The binder, an antibody Fv, covers a helical surface and an adjoining acidic loop on a DUF3231 domain-containing protein from Neobacillus mesonae. Lysines and glutamates mingle there with exposed leucines and a proline.

Target sequence: METGKQVRLTAAEITSLWASYMNDSGISCKLKYFLSTVEDEEIKPLIKHGLELAQGNVKTLAEIFNKEKYPIP

Starting design: VH: QVQLKESGPGLVQPSQTLSLTCTVSGFELSKFSINWVRQATGRGLEWMGGVYPKDLTMYNSALKSRLTITRDTSKSQVFLKMHSLQSEDTATYYCARVVFYKGENVDALDAWGQGTTVTVSS VL: DIQMTQSPASLSASLGETVTIECRASEDVDGRLAWYQQKPGKSPQLLIYNAKNLETGVPSRFSGSGSGTQYSLKINSLQSEDVASYFCQHVFRYPETFGGGTKLELK

Structure prediction before any mutation:
Amino acid sequence: METGKQVRLTAAEITSLWASYMNDSGISCKLKYFLSTVEDEEIKPLIKHGLELAQGNVKTLAEIFNKEKYPIP
Amino acid sequence: QVQLKESGPGLVQPSQTLSLTCTVSGFELSKFSINWVRQATGRGLEWMGGVYPKDLTMYNSALKSRLTITRDTSKSQVFLKMHSLQSEDTATYYCARVVFYKGENVDALDAWGQGTTVTVSS
Amino acid sequence: DIQMTQSPASLSASLGETVTIECRASEDVDGRLAWYQQKPGKSPQLLIYNAKNLETGVPSRFSGSGSGTQYSLKINSLQSEDVASYFCQHVFRYPETFGGGTKLELK
């Protein structure tokens, strides 16, 4: 995605990405909580993998918002 | 007593596939996770991935496209296969056991093999 | 990925001195951090898990501390057998990366 006028996201697309950002940030918080509280060691690798995936998504969405100069919470 | 031992070829050529075996004793492989970690000469340790109970596998994303970790619990063996070797893959390869500390709800690598050195040459 | 930065990369100290090795994570790892000792020509050995808990058999002169992104390994009253490289590792999410290591030598 470029800054400027050749490629622009619509208001609906920005709103959809914002909703995804809030969802992935919330998932990351819940997975961190589960990592600290769930004692089933067979589930731990899945929680750690979930954290890996969610953090990758949050970082990507934050970069898109910065390029569009849209506020990040 | 808990022991892990890596075995495999010492010298391989570029573009070939590396196959390593980690043989374990003193614990039930089906109940523990095993990680592979490598160390290039004079460099830090790199977590490569692991196999976890119920044969779940996790990989370092930097290696995932060419790395496969499997196990055979009946033979107490864990395997590493990595294709498309290059000179940057020259390293000592370790397998290590993951232990879970129930009271602290955390894990760590509590037992390591002696390592096997793999040199990738032209 | 979470980057683990160790400092110093190397240090020299005298017997009986106290040394401190630092490990900084690029993100909060919630105290899910281990320390390993690797003596010359040997495999790594676990020293500390959970940032501050000594593994069985580790001398009490070793201690770990820290939280969030900043962690330390402290060796009180340095002994000759402490000559080694030391590595931190986070176990918060995959990949479970290691620090670059700190090589400790005697003066």

All structures and outcomes here are computed, with nothing measured in an assay. Numbering is sequential along each chain. Binder residues are marked heavy or light, and unmarked ones belong to the target. Each design is compared with the parent, the best design so far.

## Design 1

Q: What do heavy F100→Y, light E27→D and light D30→L do together?

A: They are expected to enhance affinity, and this design becomes the parent. Heavy Y100, in CDR-H3, keeps the ring's packing on E41 and K44 and adds a hydrogen bond to the E39 backbone. In CDR-L1, light L30 meets K32 as aspartate did, perhaps suiting the lysine's hydrocarbon stem, while light 27 still only grazes Q55. The gain, which no single replacement can claim, comes despite losing light D28's salt bridge to K32 and light R32's hydrogen bond to L35.

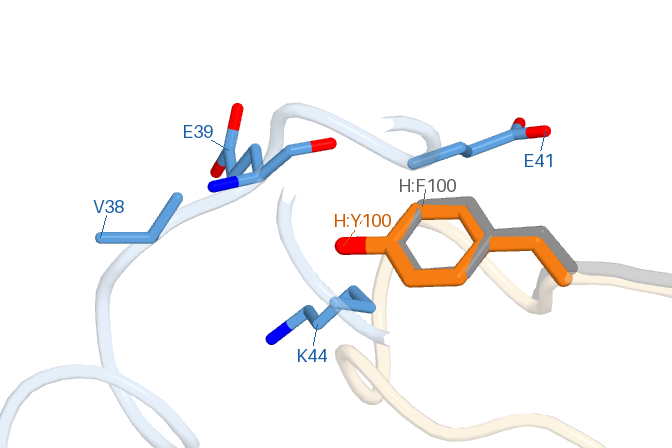
Heavy F100→Y beside V38, E39, E41 and K44, with the old side chain gray, the new one orange and target residues blue. Only one of the repeated predictions is pictured each time, with dashes for its possible hydrogen bonds; the text goes by what most predictions agree on, which may be fewer bonds.

## Design 2

Q: How about heavy K54→H, heavy D107→L and light Y94→N?

A: These are expected to reduce affinity sharply. No reliable pose emerges, so only the old contacts guide us. Heavy K54 pairs with E42, heavy D107 pairs with K48, and light Y94 lies against P45, K48 and H49. Giving up two salt bridges and a ring together probably costs too much.

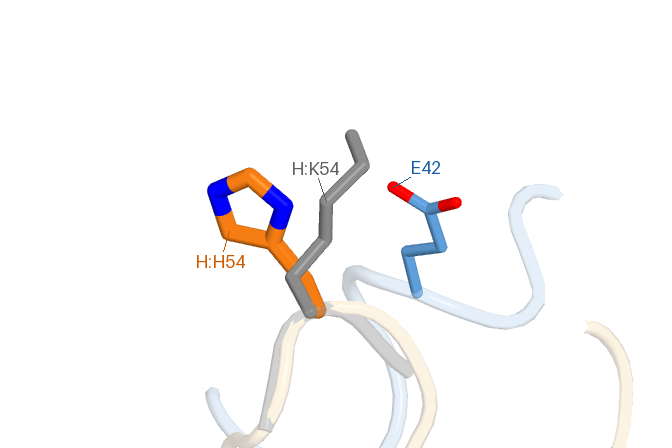
Heavy K54→H near E42, overlaid on the parent's pose.

## Design 3

Q: What follows from heavy N105→T, light L30→Q and light R32→N?

A: A large reduction in affinity is expected, and the placement becomes uncertain. In the parent, heavy N105 hydrogen-bonds to K44 and the backbone of S36 and V38, a network that shorter, branched threonine may not reproduce. The light replacements also disturb packing on K32 and L35.

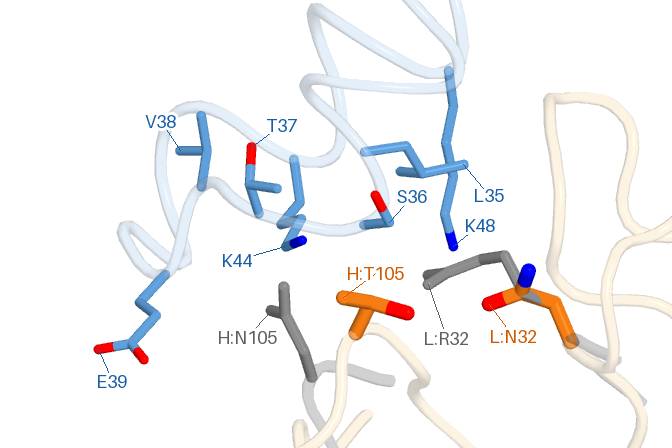
Heavy N105→T and light R32→N on the parent's pose, near L35, S36, V38 and K44.

## Design 4

Q: What happens with heavy P53→D and light P95→Y?

A: The pair is expected to reduce affinity greatly, leaving no dependable pose. Heavy P53 rests on E42, where aspartate could meet repulsion. Light P95 only brushes E52, but its rigidity may shape CDR-L3.

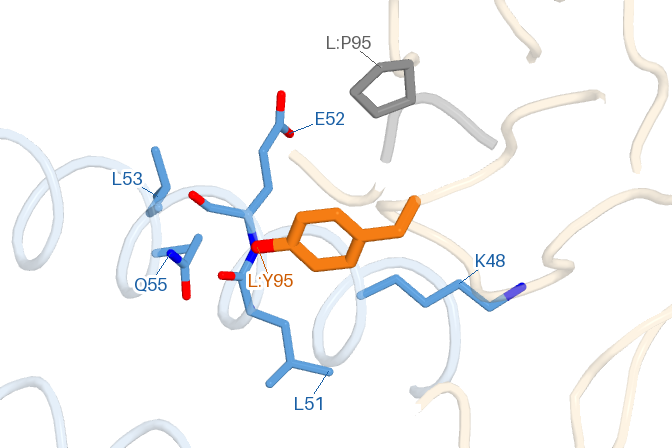
Light P95→Y near K48, L51, E52 and Q55, overlaid on the parent's pose.

## Design 5

Q: And heavy Y52→I with light P95→S?

A: Affinity is expected to fall steeply, with no convincing complex. Heavy Y52 sits against P45, and isoleucine lacks the flat aromatic face that suits a proline. Serine may also loosen CDR-L3.

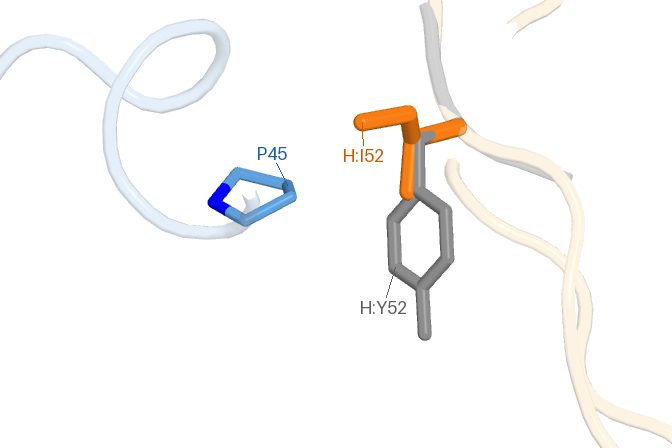
Heavy Y52→I beside P45, on the parent's pose.

## Design 6

Q: How does CDR-L3 respond to light F92→Y and light Y94→A?

A: The replacements are expected to reduce affinity severely, and docking is unresolved. Light F92 covers K32, L35 and L51, a greasy patch where a hydroxyl may be awkward. Alanine strips away the light Y94 ring that spans P45, K48 and H49.

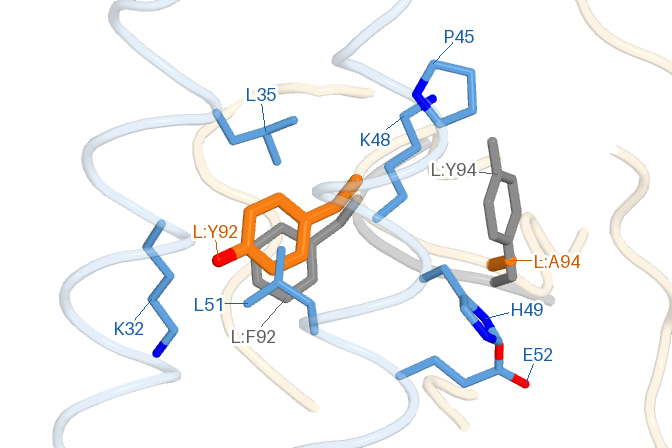
Light F92→Y and light Y94→A on the parent's pose, near L35, P45, H49 and L51.

## Design 7

Q: What comes of heavy K102→N and light Y94→E?

A: Much lower affinity is expected, without a trustworthy pose. Heavy K102 has only marginal contact with E39, making light Y94 the likelier loss. Glutamate might pair with K48, but cannot supply a ring for P45 and H49.

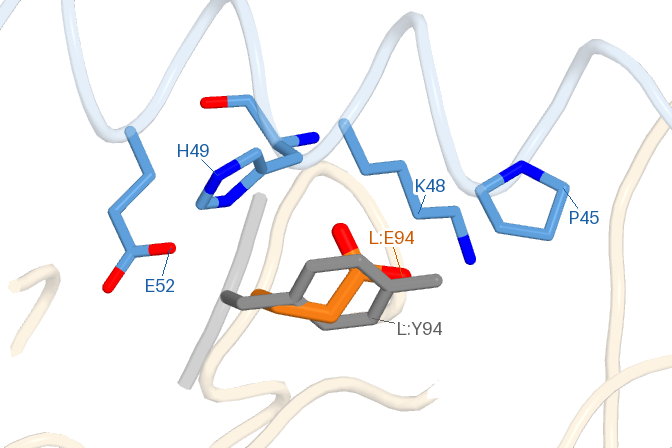
Light Y94→E near P45, K48, H49 and E52, on the parent's pose.

## Design 8

Q: What about heavy K31→M, heavy D107→E and light F92→L?

A: Together they are expected to reduce affinity substantially, and no pose is secure. Heavy K31, in CDR-H1, has no consistent target contact. Glutamate keeps the charge of heavy D107, but its length may misalign the bridge to K48. Leucine offers a smaller surface than light F92. The causes cannot be separated.

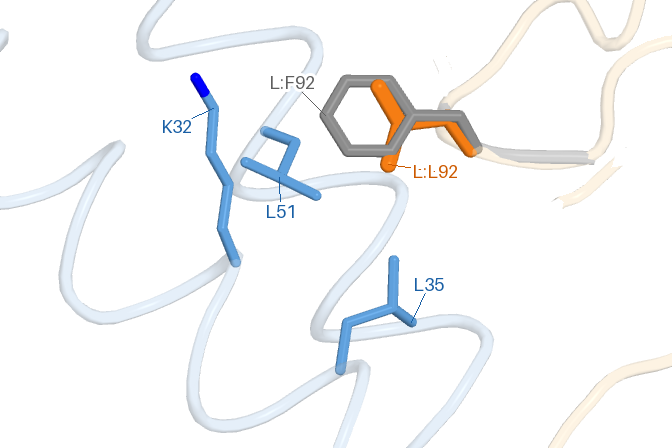
Light F92→L near K32, L35 and L51, on the parent's pose.

## Design 9

Q: How do light L30→K, light F92→W and light Y94→F fare?

A: They are expected to reduce affinity drastically, with the binder's position left unclear. Lysine puts a positive charge where light L30 touches K32, tryptophan may crowd L35 and L51, and light 94 loses its hydroxyl. Keeping both CDR-L3 positions aromatic is not enough in this combination.

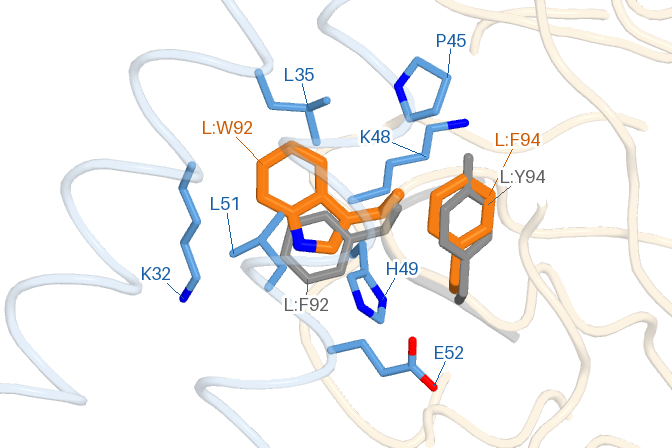
Light F92→W and light Y94→F on the parent's pose, near K32, L35, P45 and H49.

## Design 10

Q: What is the effect of heavy P53→L and light R32→Y?

A: This pair is expected to enhance affinity and is carried forward in the new parent. Heavy L53, in CDR-H2, reaches E41 as well as E42. Light Y32 still packs on L35 but removes a positive charge close to K44 and K48, plausibly easing repulsion. Either or both may help. Heavy L56, heavy M58 and heavy N105 gain packing on P45, L46 and E39 respectively, while heavy Y100 loses its hydrogen bond to E39.

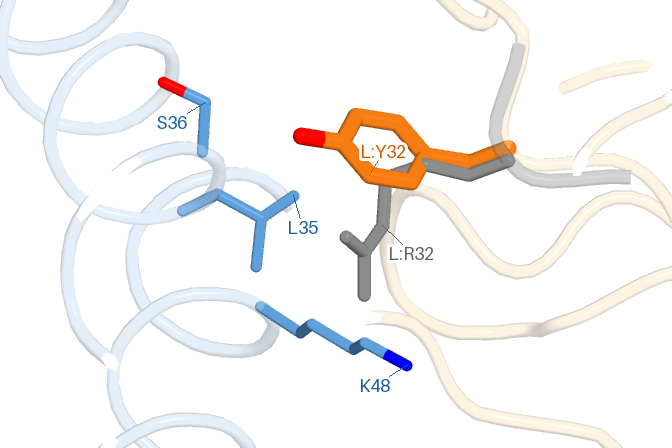
Light R32→Y beside L35, S36 and K48.

## Design 11

Q: What if heavy Y100→F and light D27→E restore two starting residues?

A: Affinity is expected to stay about the same, and the parent stands. Heavy F100 packs on E39 as well as E41 and K44, and light 27 still skims Q55. The hydroxyl seems dispensable here. This hints that light D30→L mattered in design 1, though the background has since changed.

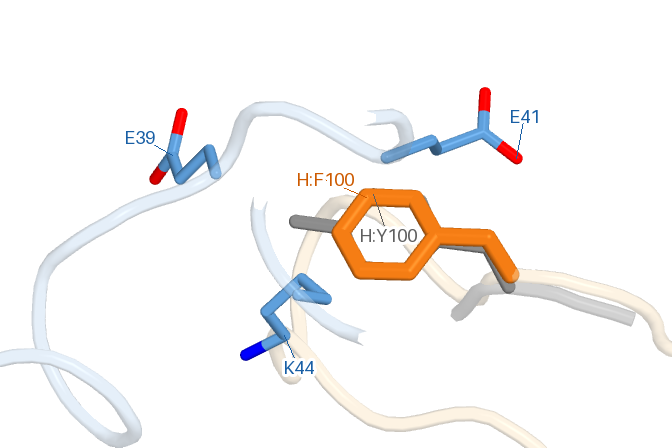
Heavy Y100→F beside E39, E41 and K44.

## Design 12

Q: Where do heavy Y52→E, light R93→L and light Y94→R lead?

A: A major reduction in affinity is expected, with no credible pose. Both tyrosines touching P45 give way to charged side chains, and the new arginine may repel K48. Leucine may also fail to match light R93's reach across L51 and Q55.

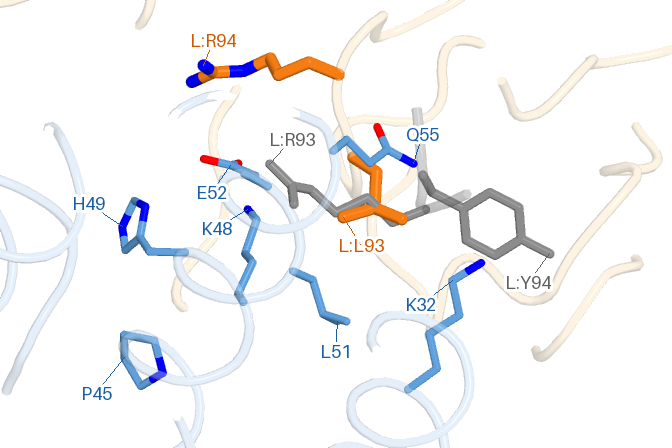
Light R93→L and light Y94→R near P45, K48, L51 and Q55.

## Design 13

Q: What results from light R93→K and light P95→I?

A: These are expected to reduce affinity considerably, and the arrangement is uncertain. Lysine preserves the charge and long stem lying against L51 and Q55, so contacts explain little. Every design replacing light P95 loses its pose, suggesting a structural role, although it is never changed alone.

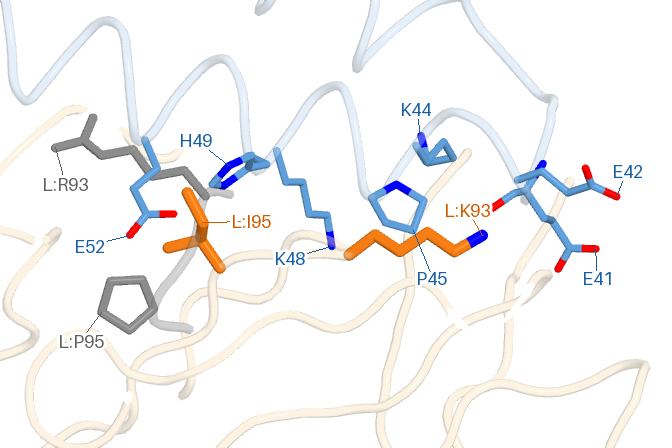
Light R93→K and light P95→I on the parent's pose, with P45, K48, H49 and E52.

## Design 14

Q: What do we get from heavy K54→N, light V91→Q and light R93→H?

A: Little change in affinity is expected, so the parent remains. Heavy N54 trades the E42 salt bridge for a hydrogen bond. Light 91 bonds to K48 through its backbone, which glutamine preserves. Light H93 adds packing on K48 and E52 to that on L51 and Q55. Meanwhile, light D1 approaches the like-charged E52, and heavy N105 loses a hydrogen bond to L35. Gains and losses may cancel.

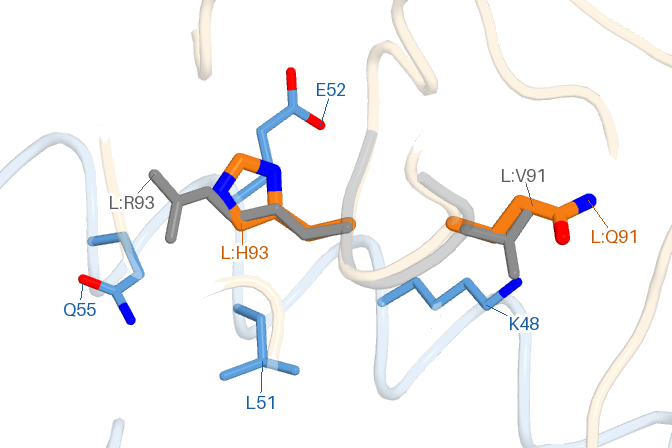
Light R93→H and light V91→Q near K48, L51, E52 and Q55.

## Design 15

Q: How do heavy Y52→V, heavy Y100→M and light F92→V compare with the parent?

A: They are expected to reduce affinity markedly, and no firm pose survives. Three rings disappear, from P45, from E41 and K44, and from the patch around L35. Smaller or more flexible side chains probably cover these surfaces poorly.

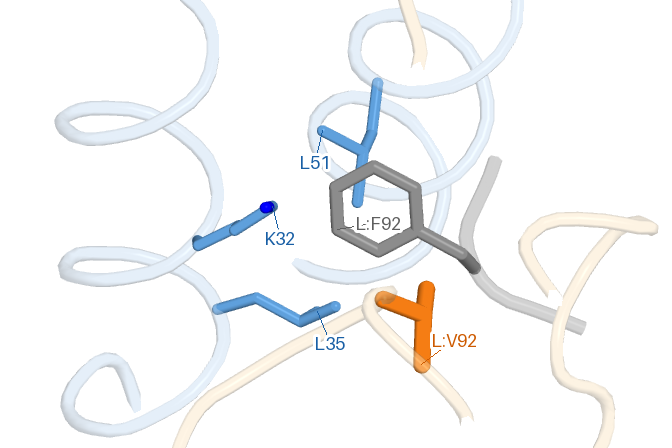
Light F92→V near K32, L35 and L51.

## Design 16

Q: What about heavy Y100→F, light Y32→Q and light F92→L?

A: This design is expected to reduce affinity and is set aside. Heavy F100 keeps its packing, but light Q32 leaves L35 and merely grazes K44. Light L92 holds L35 and L51 while losing K32, and heavy N105 slips off E39. Given design 11, the light replacements are the likelier cause. Leucine at light 92 permits a pose here, so it may not explain design 8 alone.

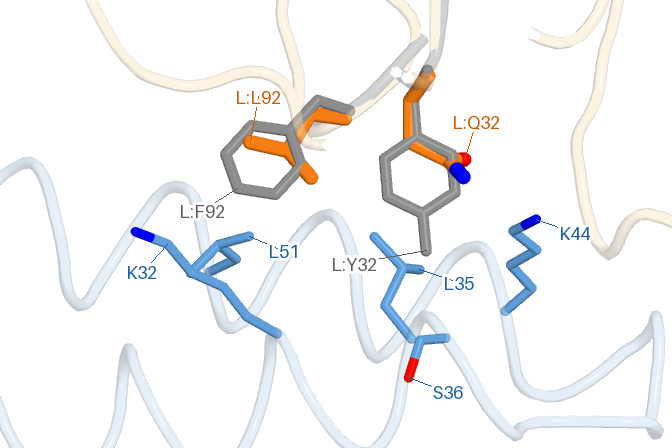
Light F92→L and light Y32→Q near K32, L35, K44 and L51.

## Design 17

Q: What happens when heavy Y100→F accompanies heavy K102→R?

A: Affinity is expected to be essentially unchanged, and the parent is kept. Heavy F100 packs as in design 11. Heavy R102 turns a glancing contact into a hydrogen bond to the E39 backbone and a salt bridge with E41, while heavy N105 loses its bond to L35. Added polar contacts need not improve the prediction.

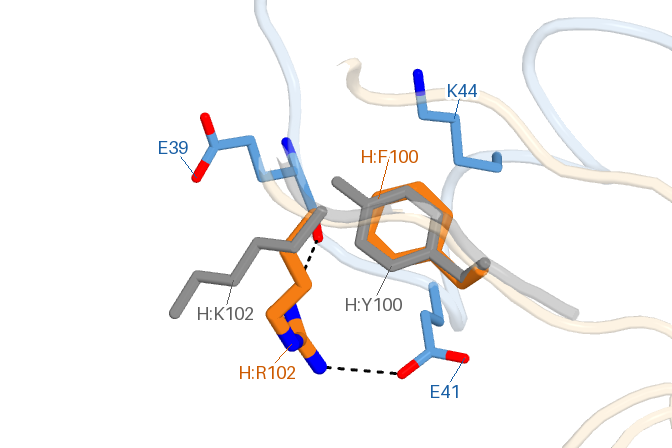
Heavy Y100→F and heavy K102→R beside E39, E41 and K44.

## The overall picture

Design 10 is the best, carrying heavy P53→L and F100→Y with light E27→D, D30→L and R32→Y. It is expected to enhance affinity greatly over the start, with moderate confidence in the modelled interface.

Final design: VH: QVQLKESGPGLVQPSQTLSLTCTVSGFELSKFSINWVRQATGRGLEWMGGVYLKDLTMYNSALKSRLTITRDTSKSQVFLKMHSLQSEDTATYYCARVVYYKGENVDALDAWGQGTTVTVSS VL: DIQMTQSPASLSASLGETVTIECRASDDVLGYLAWYQQKPGKSPQLLIYNAKNLETGVPSRFSGSGSGTQYSLKINSLQSEDVASYFCQHVFRYPETFGGGTKLELK

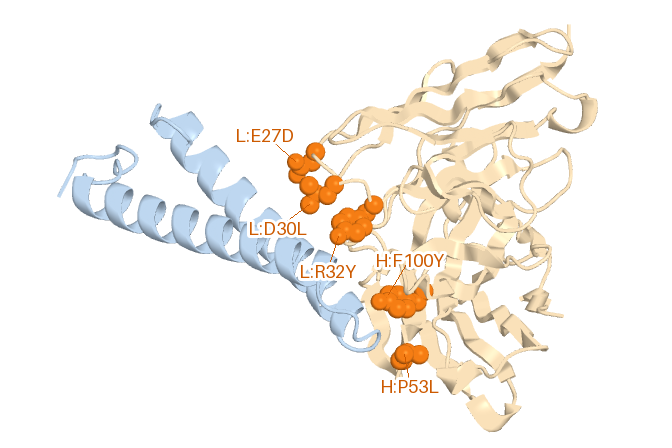
The final complex, with the target pale blue, the binder pale orange and side chains differing from the start as orange spheres.

Because replacements always come in groups, preferences at single positions are inferences. The predictions favor aromatic coverage: tyrosines at heavy 52 and light 94 around P45, light F92 and light Y32 on L35, and tyrosine or phenylalanine at heavy 100 against E41 and K44. They also favor leucines at heavy 53 and light 30, heavy N105 for its hydrogen bonds, heavy D107 alongside light E96 to pair with K48, and light P95, probably for loop shape.

Heavy 54, heavy 102, light 91 and light 93 accept some variation. What the predictions discourage is shrinking the interface rings, adding acid beside E42, and placing positive charge near K32, K44 or K48.